Mutating a helical minibinder against the resolvase RuvX

The starting design is a 69-residue minibinder that lays two helices across loops and neighbouring helices of its target, the Holliday junction resolvase RuvX from Actinomycetaceae.

Target sequence: MASCRCSSERSGVLRPGARIGLDIGSARIGVAFAPGDAAVAIPLEYVPAKPRKRALRLITKQVRERGAIEVVVGLPKHLNGTEGESAHLVREFSAALATMLPDVRLCLVDERRSTIAAKELLHERGIQEKEQRLLIDSVAAQVILEHALEVERVSAKPPGEEIRVMNLDERGDDEQQ

Starting design: SDRILRRLESFLRDLLRTLRAARKQIRARHAARGGGDDDVEREFRTVARHRLPLYAHAFLRYVRRVAAQ

Predicted complex (target, then binder):
Amino acid sequence: MASCRCSSERSGVLRPGARIGLDIGSARIGVAFAPGDAAVAIPLEYVPAKPRKRALRLITKQVRERGAIEVVVGLPKHLNGTEGESAHLVREFSAALATMLPDVRLCLVDERRSTIAAKELLHERGIQEKEQRLLIDSVAAQVILEHALEVERVSAKPPGEEIRVMNLDERGDDEQQ
Amino acid sequence: SDRILRRLESFLRDLLRTLRAARKQIRARHAARGGGDDDVEREFRTVARHRLPLYAHAFLRYVRRVAAQ
């Protein structure tokens, strides 16, 4: 059997490295993690969204400690594909996060159905609605992350809309010219 | 194989890390209300019972995907 038959790269190969998934809300941020072989995601404990600077530091710490190569952020859109206030909150937080993680790919993926899918998953596991409130955000992040991984498996390309930010706001002494 | 066993170990480690974080949050909430240790342990057992199936399901999906390769 020739090693060239390992062309299964075309059907299931992901870039090696861990990923973090985020479901950014106004009160809580759901967090999910996919280990280095990135085959599946698991939910982690949520992070309180406020104060914002602490939330950014806690997420940055998770990304660094787990050696993530990519952060996948759900972008809430209206069903017609337009963006509202929730999307603006997500984009603002993601831009700030990107300045703290310049060496990590940060991308936005469509998450219009992730909360519905998270509720269904928790229901299938017998978790009652009153207990879902503390789990739903990280299970939604898990759904978001697993969708992005599947998109990458199928396309062989990194998923989502990449966020790139110059470090102008952090230090203005960089002699950028 | 060693790959599957290492992944199981890492999932268990992450589960324990998550449970420790949850217990800490539960204690803080009950301390703020003057709650006792029995209330903390009861809530923690409920949280733990819900976390385990999520991790078990993720591990089973991992095994299926490795076997499909």

Every structure and every verdict on binding here comes from computation, not experiment. Mutations always refer to the binder.

1. Problem: What does D14R, in the first helix, do to the starting design? Solution: It is predicted to be strongly deleterious. Asp14 lies against the target's Ile42 and forms a salt bridge with its Arg66, whereas the variant cannot be placed reliably. Two facing arginines probably turn attraction into repulsion, and Asp14 stays.

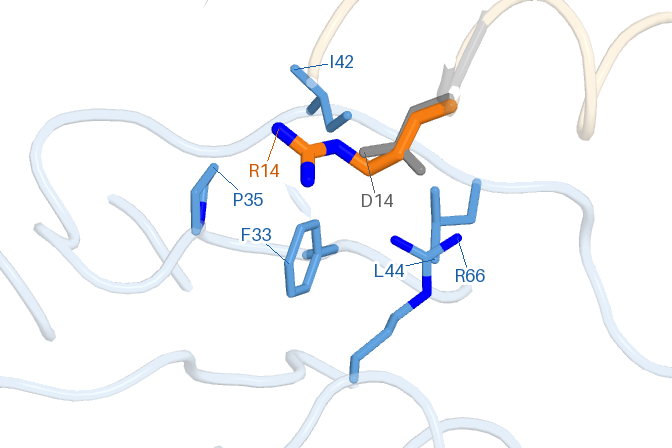
D14R near the target's Ile42 and Arg66, with the old side chain gray, the new one orange and target residues blue. Dashes in these pictures mark polar contacts in a single prediction; the text follows the consensus of the predictions, so the two can differ.

2. Problem: How does the opposite charge reversal, R7E, fare in the same helix? Solution: It scores below the starting design. Arg7 rests on Pro35 and pairs with Asp37 in a target loop. The variant has no dependable pose, plausibly because that aspartate repels glutamate.

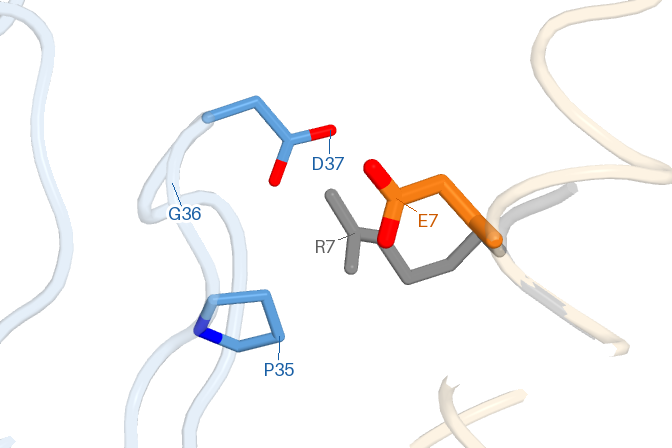
R7E beside the target's Pro35, Gly36 and Asp37.

3. Problem: What follows from Y55N in the second helix? Solution: The modelled interaction gets much weaker. Tyr55 covers the target's Ile42 and Pro43 and hydrogen-bonds to the proline's backbone. Asparagine is probably too short and polar to do both jobs, and the binder's placement becomes uncertain.

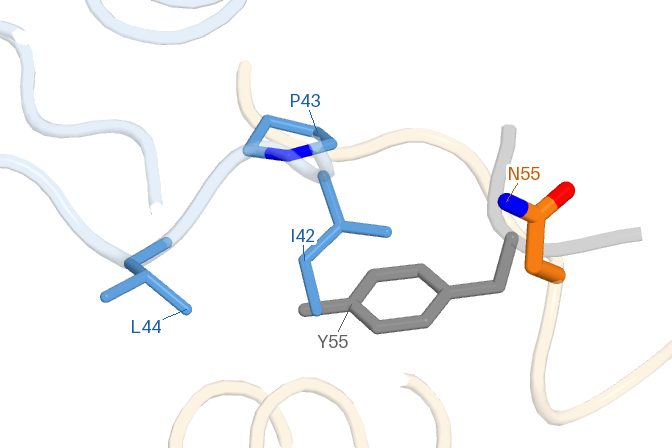
Y55N beside the target's Ile42, Pro43 and Leu44.

4. Problem: What about an uncharged side chain at position 7, through R7L? Solution: The predicted effect is negative, so the starting design stands. Leucine cannot form Arg7's salt bridge with the target's Asp37, and no clear pose emerges. Together with R7E, this suggests that the site favors positive charge.

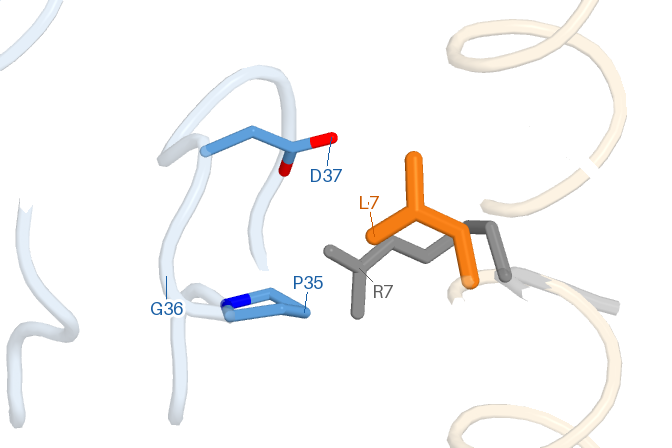
R7L next to the target's Pro35 and Asp37.

5. Problem: What happens when A21E adds an acid to the first helix? Solution: It is predicted to be beneficial and gives the best design so far. Ala21 only grazes the target's Glu45, while Glu21 reaches its Arg66, forming a salt bridge that apparently outweighs the like charge of nearby Glu65. The binder's Gln25 replaces Thr18 against Glu45, and its Arg51 leaves the target's Leu135.

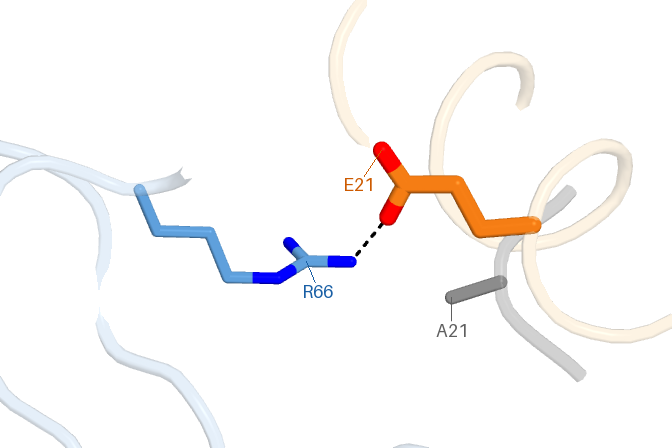
A21E with the target's Arg66.

6. Problem: With Glu21 carried forward, how does Y62E in the second helix compare? Solution: It scores far below the best design so far. Tyr62 sits on the target's Ala39 and Val40, a nonpolar patch likely to suit a ring better than a charge. The variant finds no convincing placement.

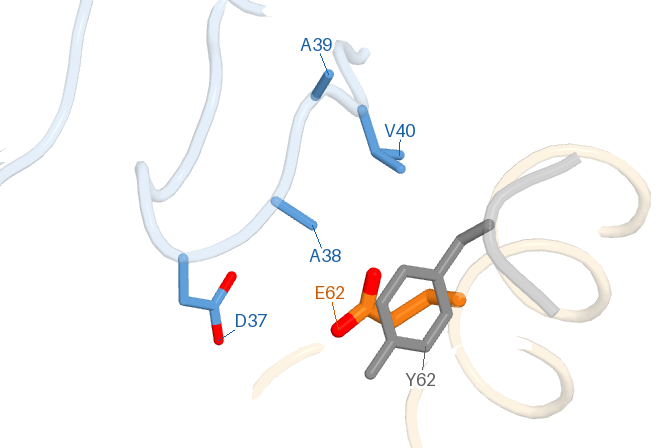
Y62E by the target loop from Asp37 to Val40.

7. Problem: What does reversing the charge with E21K do? Solution: It is predicted to diminish binding sharply, so Glu21 stays. The salt bridge to the target's Arg66 disappears, and lysine merely brushes its Gln62, perhaps repelled by the arginine. The binder's Ala22 and His50 also lose touch with the target's Glu45 and Leu135, respectively.

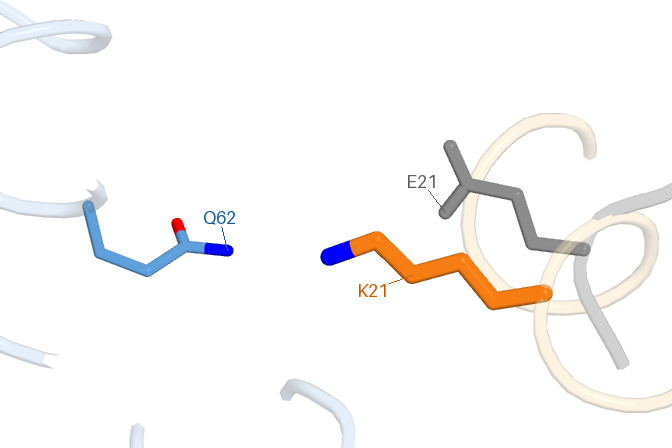
E21K with the target's Gln62.

8. Problem: How do E21Y, R29Y, R51E and F59M, spread over both helices, fare together? Solution: The predicted effect is strongly negative, with no trustworthy pose. The set removes Glu21's salt bridge to the target's Arg66, and those of Arg29 and Arg51 to its Glu45. Phe59 has no steady contact to lose. The missing charge pairs may matter, but no single mutation can be blamed.

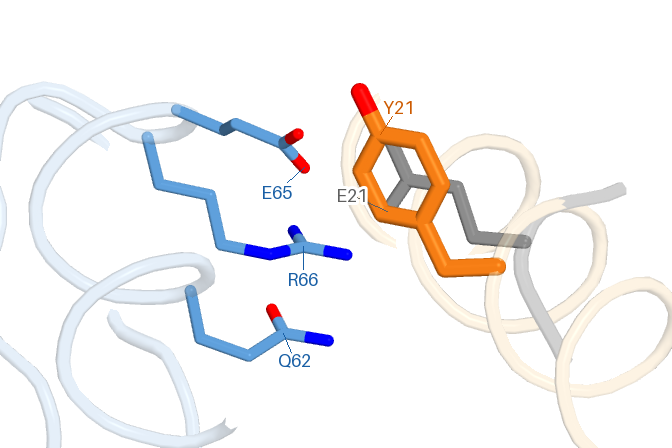
E21Y near the target's Gln62, Glu65 and Arg66.

9. Problem: What comes of combining R51M, Y55K, F59Y and R65K in the second helix? Solution: The modelled interaction gets far weaker, and the pose is unresolved. Before the change, Arg51 pairs with the target's Glu45, while Tyr55 and Arg65 hydrogen-bond to its backbone at Pro43 and Ala39. Losing the Tyr55 ring is a plausible cause, given trial 3, though it is not isolated here.

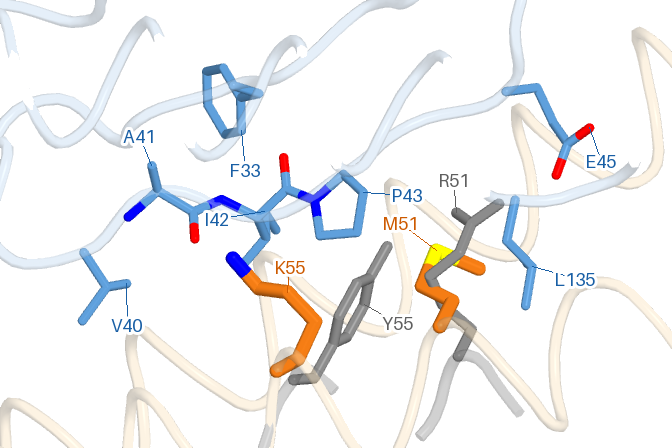
R51M and Y55K near the target's Ile42, Pro43, Glu45 and Leu135.

10. Problem: Does shortening a first-helix amide with Q25N matter? Solution: It is predicted to boost binding and is carried forward. Gln25 simply leans on the target's Glu45, whereas Asn25 hydrogen-bonds to it, presumably because the shorter chain positions the amide better. The binder's Phe11, Arg61 and Tyr62 also gain contact with the target's Pro35, Val40 and Asp37, respectively.

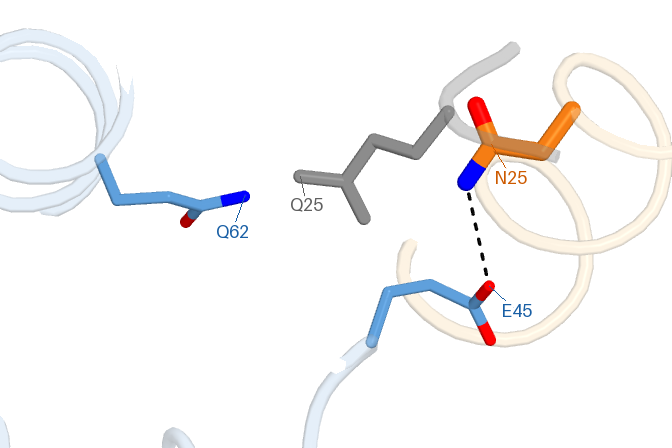
Q25N with the target's Glu45 and Gln62.

11. Problem: What is the joint effect of R7K and D14E in the first helix and L54V and R65E in the second? Solution: The set is predicted to be deleterious and is dropped. Lys7, Glu14 and Glu65 form salt bridges with the target's Asp37, Arg66 and Arg153, and position 54 shifts from its Leu122 to Pro43. Although the binder's Phe11 loses the target's Pro35, the contacts look mostly favorable and do not explain the result.

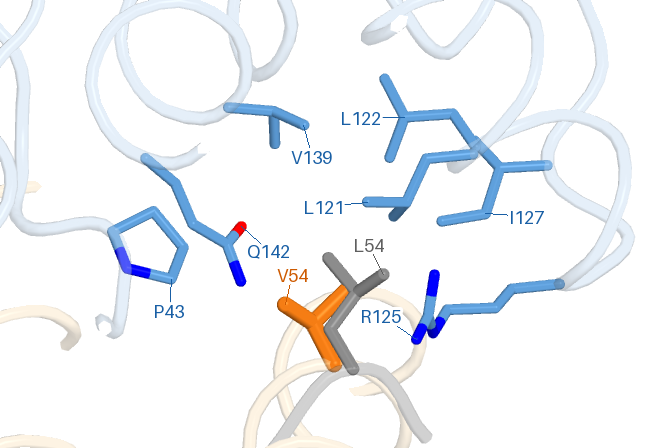
L54V among the target's Pro43, Leu121, Leu122 and Val139.

12. Problem: How does R51F, a ring in place of a charge in the second helix, turn out? Solution: The modelled interaction gets stronger, and Phe51 joins the best design so far. Arg51 pairs with the target's Glu45 and touches its Leu135. Phenylalanine keeps Leu135 and adds Pro43, so covering this nonpolar surface seems worth more than the salt bridge.

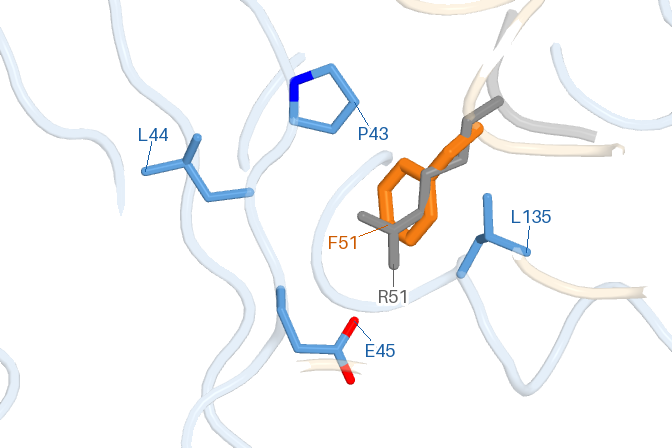
R51F beside the target's Pro43, Glu45 and Leu135.

13. Problem: What does H57Y do further along that helix? Solution: It scores far below the best design so far and is set aside. His57 both lies against the target's Arg125 and hydrogen-bonds to it. Tyrosine keeps only the packing, so the missing bond may account for the drop in this design.

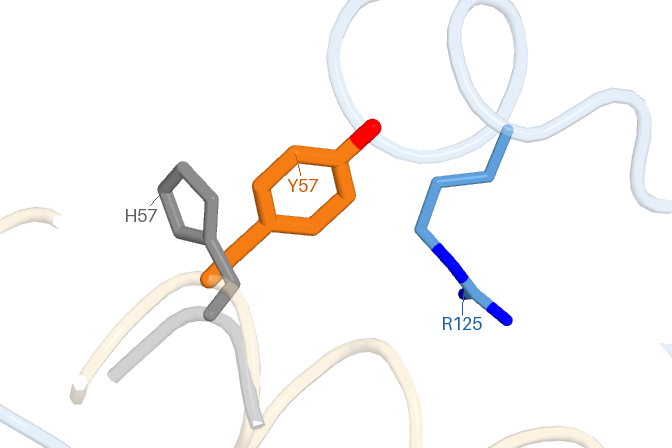
H57Y with the target's Arg125.

14. Problem: What if H57Y comes with F11W, L12A and R29E in the first helix? Solution: The predicted effect is positive, and all four are kept. Trp11 retains Phe11's contacts with the target's Pro35 and Ile42 and adds Val40. Glu29 preserves a hydrogen bond to the target's Tyr46 and gains a salt bridge with its Arg28. Position 12 has no steady contact either way, and Tyr57 again only rests on the target's Arg125. The binder's Arg3 and Tyr62 gain contacts with the target's Asp37. The other mutations apparently offset or remove the cost of H57Y, but none can be credited alone.

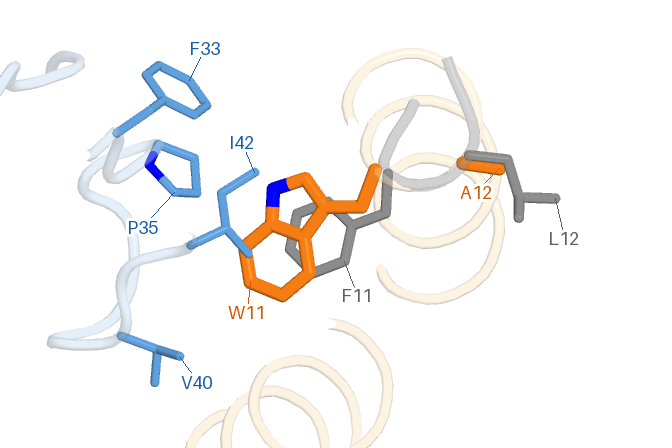
F11W and L12A with the target's Pro35, Val40 and Ile42.

15. Problem: What does removing a hydroxyl with Y57F change? Solution: It is predicted to be neutral, and Tyr57 stays. Either ring lies against the target's Arg125, suggesting that the hydroxyl contributes little.

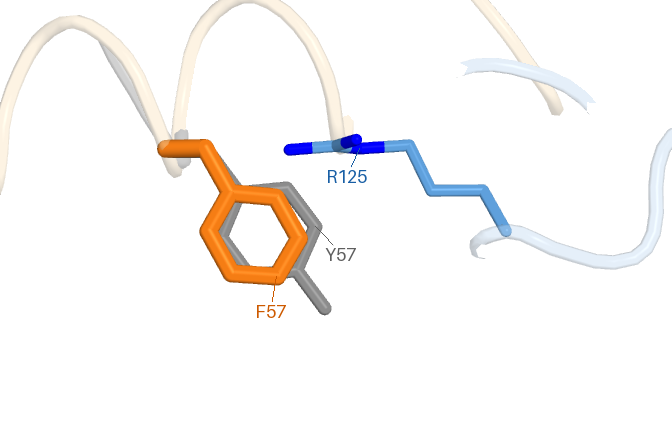
Y57F with the target's Arg125.

16. Problem: How does the first helix take N25F? Solution: The mutation is predicted to diminish binding greatly, so Asn25 is retained. Asparagine hydrogen-bonds to the target's Glu45 and to its backbone at Tyr46. Phenylalanine touches Tyr46 and Pro48 but can make neither bond, and the binder's Glu29 loses its salt bridge to the target's Arg28. A small polar side chain seems to fit best.

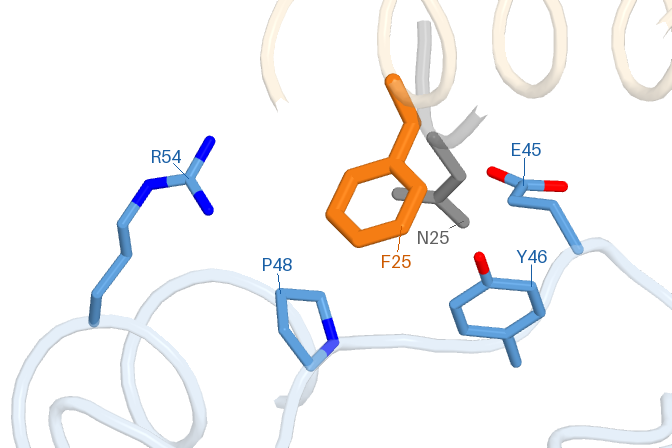
N25F near the target's Glu45, Tyr46 and Pro48.

17. Problem: What is the effect of R3K near the start of the first helix? Solution: It scores about level with the best design so far, which keeps Arg3. Lysine loses a hydrogen bond to the backbone of the target's Asp37 but preserves the packing and salt bridge, so that bond appears dispensable.

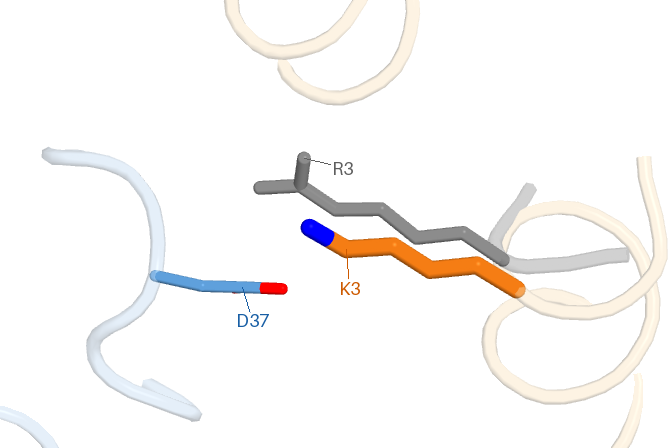
R3K with the target's Asp37.

The overall best design comes from trial 14 and scores far above the start, with a confidently predicted interface. It carries F11W, L12A, A21E, Q25N, R29E, R51F and H57Y.

Final design: SDRILRRLESWARDLLRTLREARKNIRAEHAARGGGDDDVEREFRTVARHFLPLYAYAFLRYVRRVAAQ

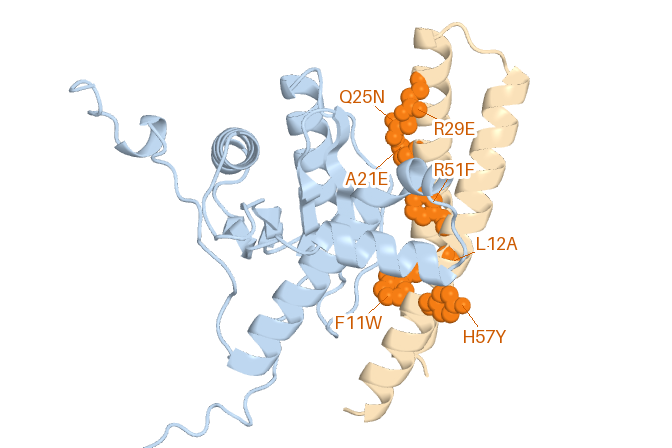
The final complex, with the target pale blue, the binder pale orange and side chains that differ from the start as orange spheres.

The predictions favor a binder that covers the target's nonpolar loop residues Pro35, Val40, Ile42 and Pro43, along with helical Leu135, using aromatic side chains at positions 11, 51, 55 and 62. Around these, they favor matched charges: a positive residue at 7 for the target's Asp37, supported by arginine or lysine at 3, and acids at 14 and 21 near its Arg66, although only Asp14 holds that salt bridge in the final model. A short hydrogen-bonding amide at 25 suits the target's Glu45 and Tyr46. Trp11 and Glu29 have support only as part of a group.

The predictions argue against positive charge at binder positions 14 or 21, glutamate or leucine at 7, a bulky ring at 25, and trading Tyr55 or Tyr62 for smaller polar or charged residues. Position 57 depends on context, since replacing its histidine with tyrosine is costly alone and tolerated alongside other mutations.